Editing an antibody Fv against a DinB superfamily protein

Target, a DinB superfamily protein from Ohtaekwangia: MKRFLDTWDINNRINLLLLDSFTEEQFRKLLSGHRKADLTKHFVHIYNTRLLWLEQNDPTLANGLEKLNDHGLEKETLKEGLGKTGDAITQLIQKTMREGKVKSFSTPYEFLVFMISHEAQCRNKIVMTSISIMN

Starting heavy (HC) and light (LC) chains, each numbered sequentially: VH: QVQLVESGGGVVQPGRSLRLSCAASGFTFKKYMMHWVRQAPGKGLEWVALIFFNGSKKYYSDSVKGRFTISRDNSKNTLYLQLKSLRPDDTAVYYCVGTGPPSRGRGEYHWGQGTLVTVSS VL: DIQMTQSPSSLSASIGDRVTITCRASRHIFRSLNWYQHKPGRAPKLLIYEASTLQAGVPSRFSGSGSGTDFTFTISSLQPEDFATYYCQQDLEYPWAFGGGTKVDIK

Co-folded model of the target and the binder:
Amino acid sequence: MKRFLDTWDINNRINLLLLDSFTEEQFRKLLSGHRKADLTKHFVHIYNTRLLWLEQNDPTLANGLEKLNDHGLEKETLKEGLGKTGDAITQLIQKTMREGKVKSFSTPYEFLVFMISHEAQCRNKIVMTSISIMN
Amino acid sequence: QVQLVESGGGVVQPGRSLRLSCAASGFTFKKYMMHWVRQAPGKGLEWVALIFFNGSKKYYSDSVKGRFTISRDNSKNTLYLQLKSLRPDDTAVYYCVGTGPPSRGRGEYHWGQGTLVTVSS
Amino acid sequence: DIQMTQSPSSLSASIGDRVTITCRASRHIFRSLNWYQHKPGRAPKLLIYEASTLQAGVPSRFSGSGSGTDFTFTISSLQPEDFATYYCQQDLEYPWAFGGGTKVDIK
């Protein structure tokens, strides 16, 4: 199962690289105003969706993790959260592959494909919005 | 044998308070997520509240948020619901529900027999 | 929040009949759908979880199908002990939501 864990790890590192590609000034601009915070909401959605699946499949993996909102959110808090939930989902993938089952999906492979695809979709929204803002 | 036994129901006036208890046995209580679900007379089932296995998180339905408090004592294998500012529409049978430990996952739902709360003047 | 629309609200059936109950979620809930049997004065009983998986000890005449937003519960040959109210319930996220129930009465 190392290949599946590597695939998830690559997916999470891409999210972290994308977040780091914004300067502190750009990150603060993306947070300002409700309409202009749509980009930050997509990052928060990635985090909160991971938390949902952790809570539903193994709440012990969600211990100490709380939902985020985009009001007053610091970039470092989001980065730390994506790191922690990324590691927790790694543990969840290992567990579901060993057990051969996962909540809401027929197989653990469907869950992995969903998570990667969902977050890739979120990244596309972030990139498209950031092109508009940076220009 | 798994058992969840609710107690503390009764007849109370609007604006008063009650504390419900749910005694658990036959399973490892501290590994279970615990819920309260209620059913008003002639109505369907309504989810009320959730407390995590270690008490770290609590969720409430909008209908009870700010008035009800869920808590647990894992040393006594007991779940609690403090009902404050009771209204006539809080009249219901209140069920204690446990959902399976993380290592076992889905499908391990245990229900108590319920305790009746009647709020009337 | 997710709403569950269950139909019919009631039905009459004879022993041996095939009974079908439907449930629709207001949003995609994957396979996170449970079916309960509830008899007056008793605790609700989980029959089916994850849309189609029978709980241990539940007779094979009970079945569930569907995913996403549309779900079906079937009793293939109704027995005397099956007269009850049936509920669907989503457990994808909180708050949980239950369907309005389907009362199955003797014809």

The structures and binding effects described here come from computation, not from experiment.

1. What does LC F30T do in CDR-L1? Prediction: affinity falls sharply. The phenylalanine rests against target W53, S104, F105 and F114, and with threonine the complex cannot be modelled reliably. A small polar side chain probably cannot cover this largely aromatic patch. The starting design remains the template, the best design so far, on which each variant is built.

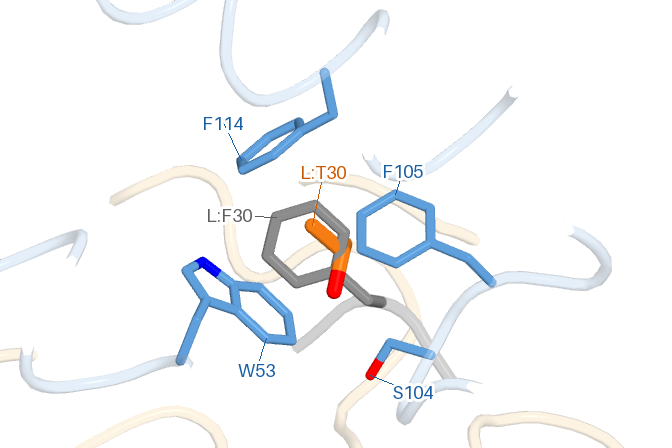
LC F30T with target W53, S104, F105 and F114, the old side chain in gray, the new in orange and the target in blue. Throughout, dashed lines are the polar contacts of just the one model drawn; only those that persist from model to model count as bonds in the text.

2. How does HC F52R + LC E93R fare? Prediction: it scores below the template. HC F52 lies against target E55 and P59, while LC E93 grazes target L52 and Q56. The variant docks differently, with HC R52 salt-bridged to target E66 and LC R93 hydrogen-bonded to target Q91. These links apparently do not make up for the old arrangement, though neither edit can be blamed alone.

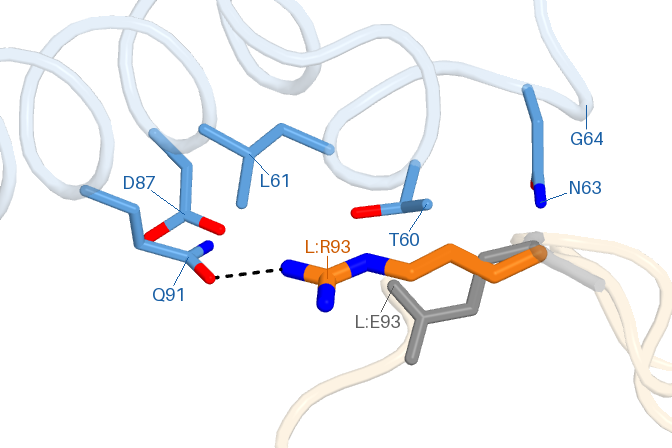
LC E93R with target T60, L61, N63, G64, D87 and Q91, the old binder overlaid on the new pose.

3. What follows from LC L92Y in CDR-L3? Prediction: it is expected to reduce affinity greatly. The leucine touches target W53, and its backbone hydrogen-bonds to target Q56. No dependable binding mode emerges for tyrosine, whose larger, stiffer side chain may not fit here.

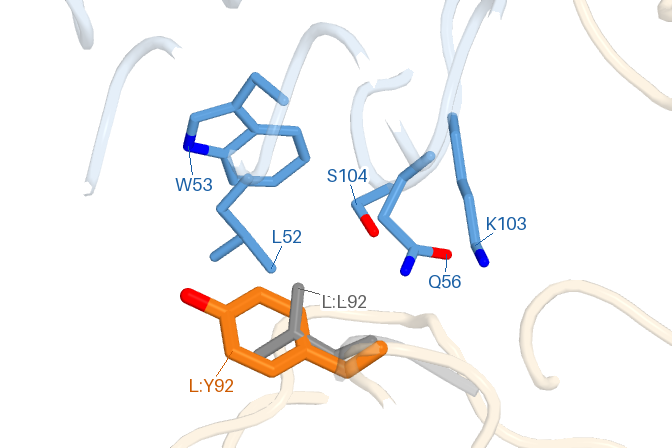
LC L92Y with target L52, W53, Q56, K103 and S104.

4. What is the effect of LC R31N in CDR-L1? Prediction: the variant scores far below the template. The arginine lies along target S104 and F105, with a backbone-to-backbone hydrogen bond to S104. Asparagine could in principle keep that bond, yet the binder's placement becomes uncertain, suggesting that the side chain matters.

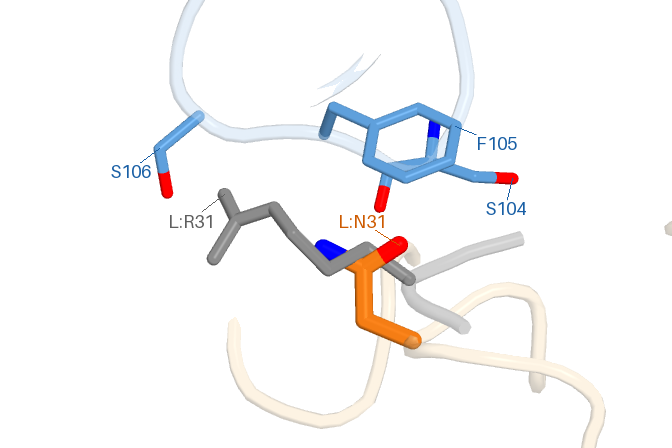
LC R31N with target S104, F105 and S106.

5. How does HC F53Y + HC T99D compare? Prediction: affinity drops steeply. HC F53 in CDR-H2 contacts target P59 and T60, whereas HC T99 in CDR-H3 has no lasting target contact. The variant yields no trustworthy pose, so the cost could lie in the added hydroxyl, the new negative charge or both.

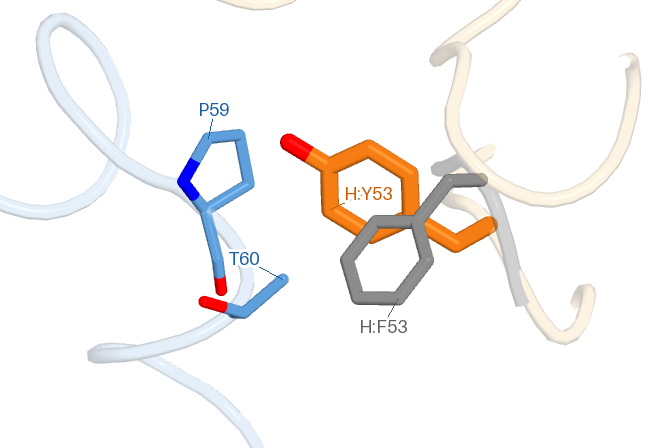
HC F53Y with target P59 and T60, the variant overlaid on the earlier pose.

6. What happens with LC S52N in CDR-L2? Prediction: affinity is essentially unchanged. Neither side chain engages the target consistently, which probably explains the indifference. The edit is not kept.

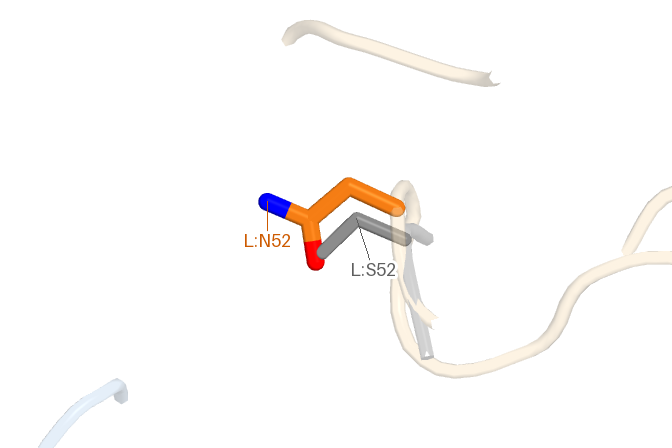
LC S52N, with no target residue near enough to draw.

7. What does LC R31I do? Prediction: the variant binds far worse. No reliable pose replaces the arginine's contacts with target S104 and F105. Both a polar and a hydrophobic substitute fare badly, so arginine's length or charge is likely what counts.

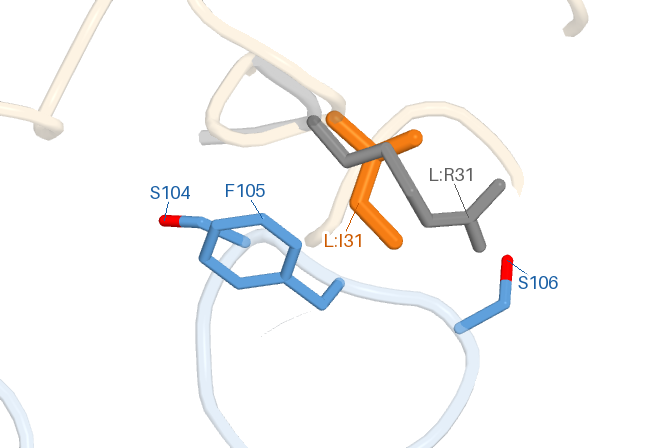
LC R31I with target S104, F105 and S106.

8. How does HC K57N in CDR-H2 fare? Prediction: it is expected to enhance affinity. The lysine forms a salt bridge with target E55 and a hydrogen bond to the target L65 backbone. Asparagine gives up the bridge, but bonds to the backbones of target L65 and K67 and nestles against E66 and K67. A short amide seems to suit this loop.

The binder also shifts: HC M33 moves from target P59 to E55 and Q56, and HC L50 meets target L52, while HC F52 leaves target P59 and HC F53 leaves target T60. This variant becomes the template.

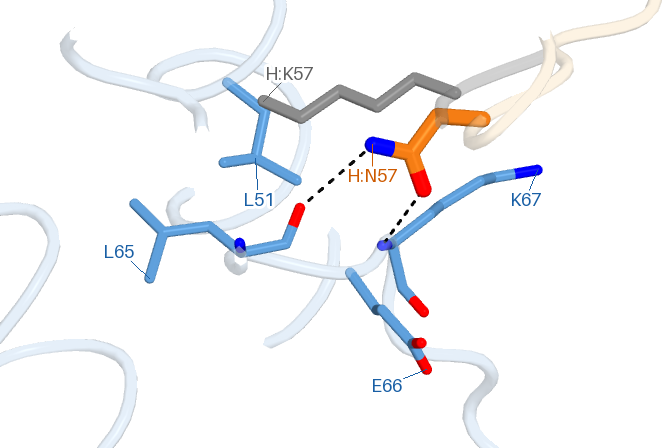
HC K57N with target L51, L65, E66 and K67, the old binder overlaid on the new pose.

9. What comes of HC K58W + LC E93F? Prediction: affinity falls. HC position 58 keeps its backbone hydrogen bond to target K67, and LC position 93 still touches target F114, so neither ring finds a new partner. Elsewhere, LC S32 gains a hydrogen bond to target S104, and LC E50 loses a salt bridge to target K101. These contacts do not single out a cause.

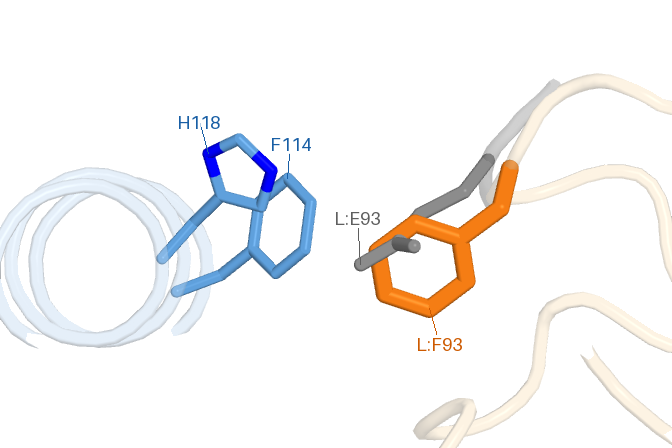
LC E93F with target F114 and H118.

10. What is the effect of HC N57L? Prediction: it scores far below the template. Leucine is close to asparagine in size, but its side chain cannot hydrogen-bond to the backbones of target L65 and K67. The binder can no longer be placed with confidence, consistent with those bonds anchoring it.

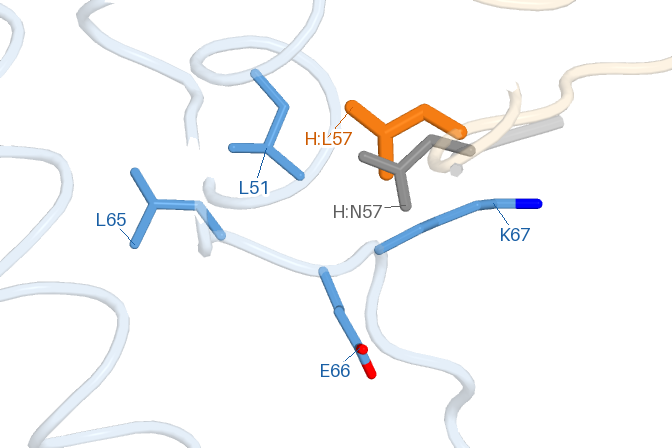
HC N57L with target L51, L65, E66 and K67, the variant overlaid on the earlier pose.

11. How does LC S32T + LC D91T compare? Prediction: affinity rises. LC S32 only brushes target S104, whereas threonine, with its extra methyl group, sits against S104 and F105. LC position 91 trades a backbone hydrogen bond to target K103 for backbone and side-chain bonds to S104.

CDR-H3 adjusts too, with the HC G100 backbone now bonding to target K103. Meanwhile LC E50 loses its salt bridge to target K101, and LC L92 leaves target W53. A closer fit around target S104 may explain the gain, though neither edit is tested alone. Both enter the template.

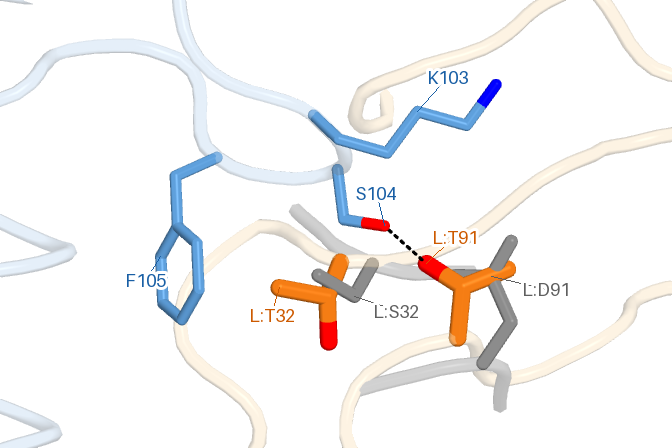
LC S32T + LC D91T with target K103, S104 and F105.

12. What does HC Y109K do in CDR-H3? Prediction: it is expected to reduce affinity. The tyrosine leans on target K103 and hydrogen-bonds to S104. Lysine holds no stable contact, and the HC G107 backbone loses its bond to target K103. A positive charge is plausibly a poor substitute for a ring beside that lysine.

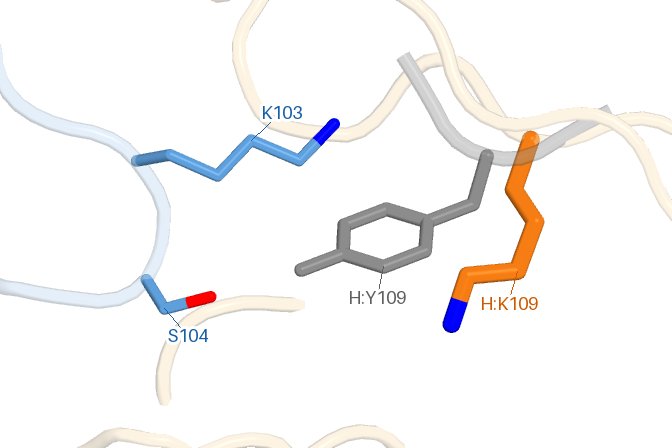
HC Y109K with target K103 and S104.

13. What follows from HC M33S in CDR-H1? Prediction: the variant binds much worse. Methionine spans target E55 and Q56, while serine reaches only E55, albeit with a hydrogen bond. HC L50 also parts from target L52, HC Y59 from target N48, and LC F30 from target V113. Methionine's bulk may help seat the wider interface.

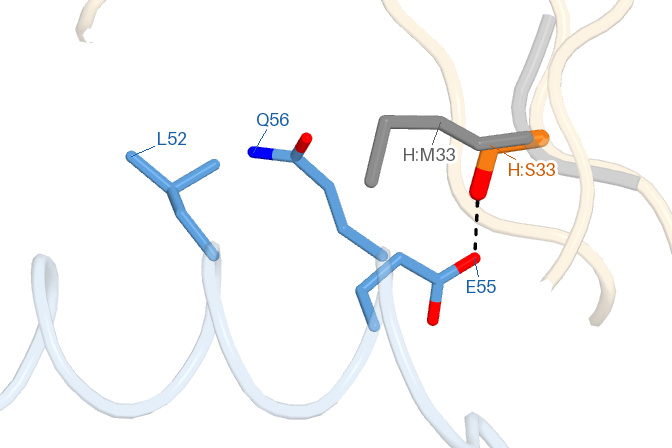
HC M33S with target L52, E55 and Q56.

14. And what about HC M33N? Prediction: affinity falls sharply. No convincing pose is found to replace methionine's contacts with target E55 and Q56. Together with the serine result, this suggests that a long nonpolar side chain serves better here than a short polar one.

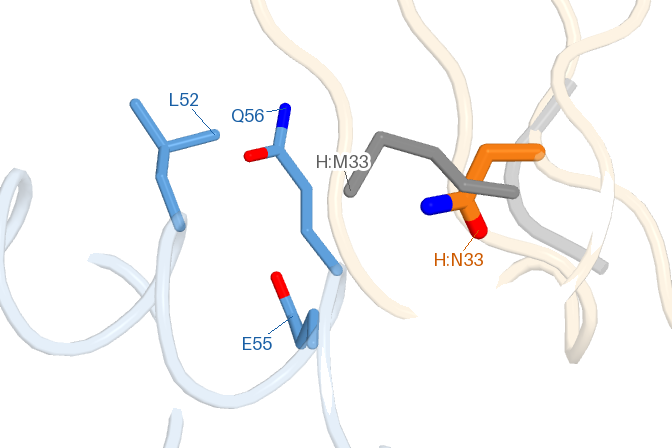
HC M33N with target L52, E55 and Q56.

15. How does LC E50K in CDR-L2 fare? Prediction: it scores above the template. The glutamate, salt-bridged to target K103 in the starting design, now only rests against S104 and F105. Lysine keeps that packing and adds a hydrogen bond to the target V102 backbone, while HC N54 gains one to target N63. Lysine's ability to donate to a backbone carbonyl may be the advantage. The edit joins the template.

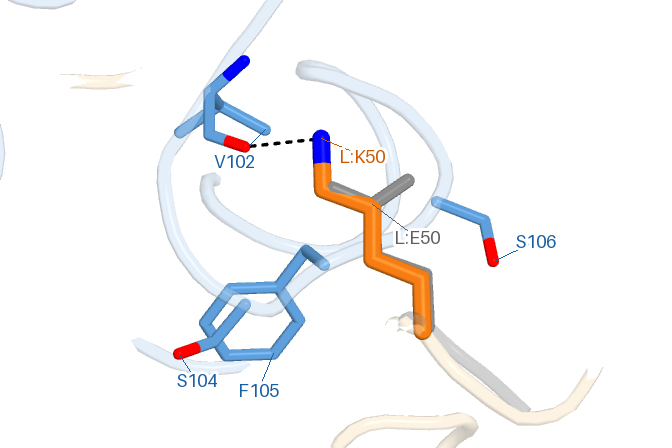
LC E50K with target V102, S104, F105 and S106.

16. What is the effect of HC F52W in CDR-H2? Prediction: the variant binds worse. Phenylalanine contacts target L51, L52 and E55, but tryptophan misses L52. HC L50 also loses target L52, and HC N57 loses its bond to target L65. The larger ring may displace its neighbours, a cost that new LC R31 contacts with target S106 and E110 apparently do not offset.

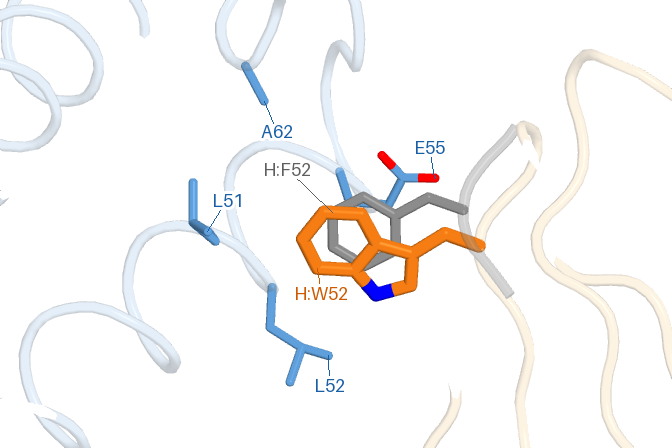
HC F52W with target L51, L52, E55 and A62.

17. What comes of HC K58Q + HC P102E? Prediction: it scores about level with the template. HC position 58 bonds to target K67 through its backbone either way. HC P102 fits against target N57, K101, V102 and K103, whereas glutamate makes a backbone hydrogen bond to K101. Gains elsewhere, including a salt bridge from LC R31 to target E110, may balance the lost packing. Neither edit is kept.

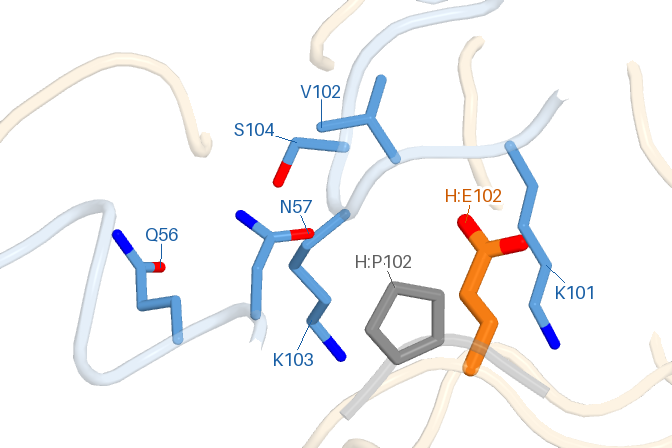
HC P102E with target Q56, N57, K101, V102, K103 and S104.

The best design is variant 15, carrying HC K57N + LC S32T + LC E50K + LC D91T, and it is predicted to bind far better than the starting design.

Its sequence: VH: QVQLVESGGGVVQPGRSLRLSCAASGFTFKKYMMHWVRQAPGKGLEWVALIFFNGSNKYYSDSVKGRFTISRDNSKNTLYLQLKSLRPDDTAVYYCVGTGPPSRGRGEYHWGQGTLVTVSS VL: DIQMTQSPSSLSASIGDRVTITCRASRHIFRTLNWYQHKPGRAPKLLIYKASTLQAGVPSRFSGSGSGTDFTFTISSLQPEDFATYYCQQTLEYPWAFGGGTKVDIK

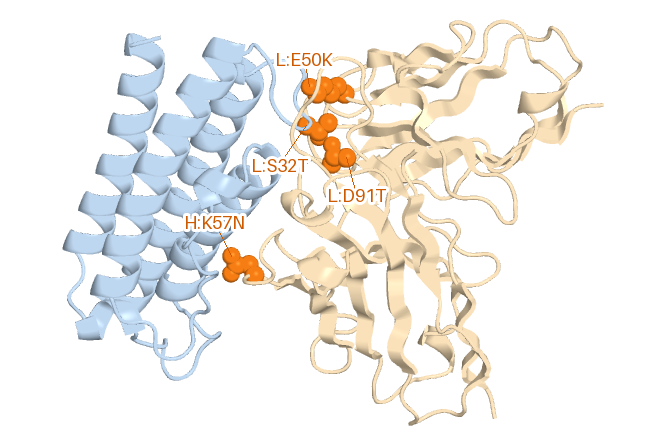
The final complex, with the target pale blue, the binder pale orange and the side chains that differ from the start as orange spheres.

What does this target want from a binder? The predictions favor hydrophobic cover for target F105 and F114, supplied by aromatic LC F30 and aliphatic LC L92. Along the target loop from V102 to S106, they favor close packing and hydrogen bonds: the threonine pair at LC 32 and 91, long basic side chains at LC 31 and 50, and the HC Y109 ring against target K103.

On the target helix bearing L51, L52, E55 and Q56, they favor methionine at HC 33 and phenylalanine at HC 52. The backbone of target L65 and K67 is best met by a short amide at HC 57.

The predictions disfavor small polar residues at LC 30 or HC 33, larger rings at LC 92 or HC 52, shorter neutral residues at LC 31, leucine at HC 57 and lysine at HC 109.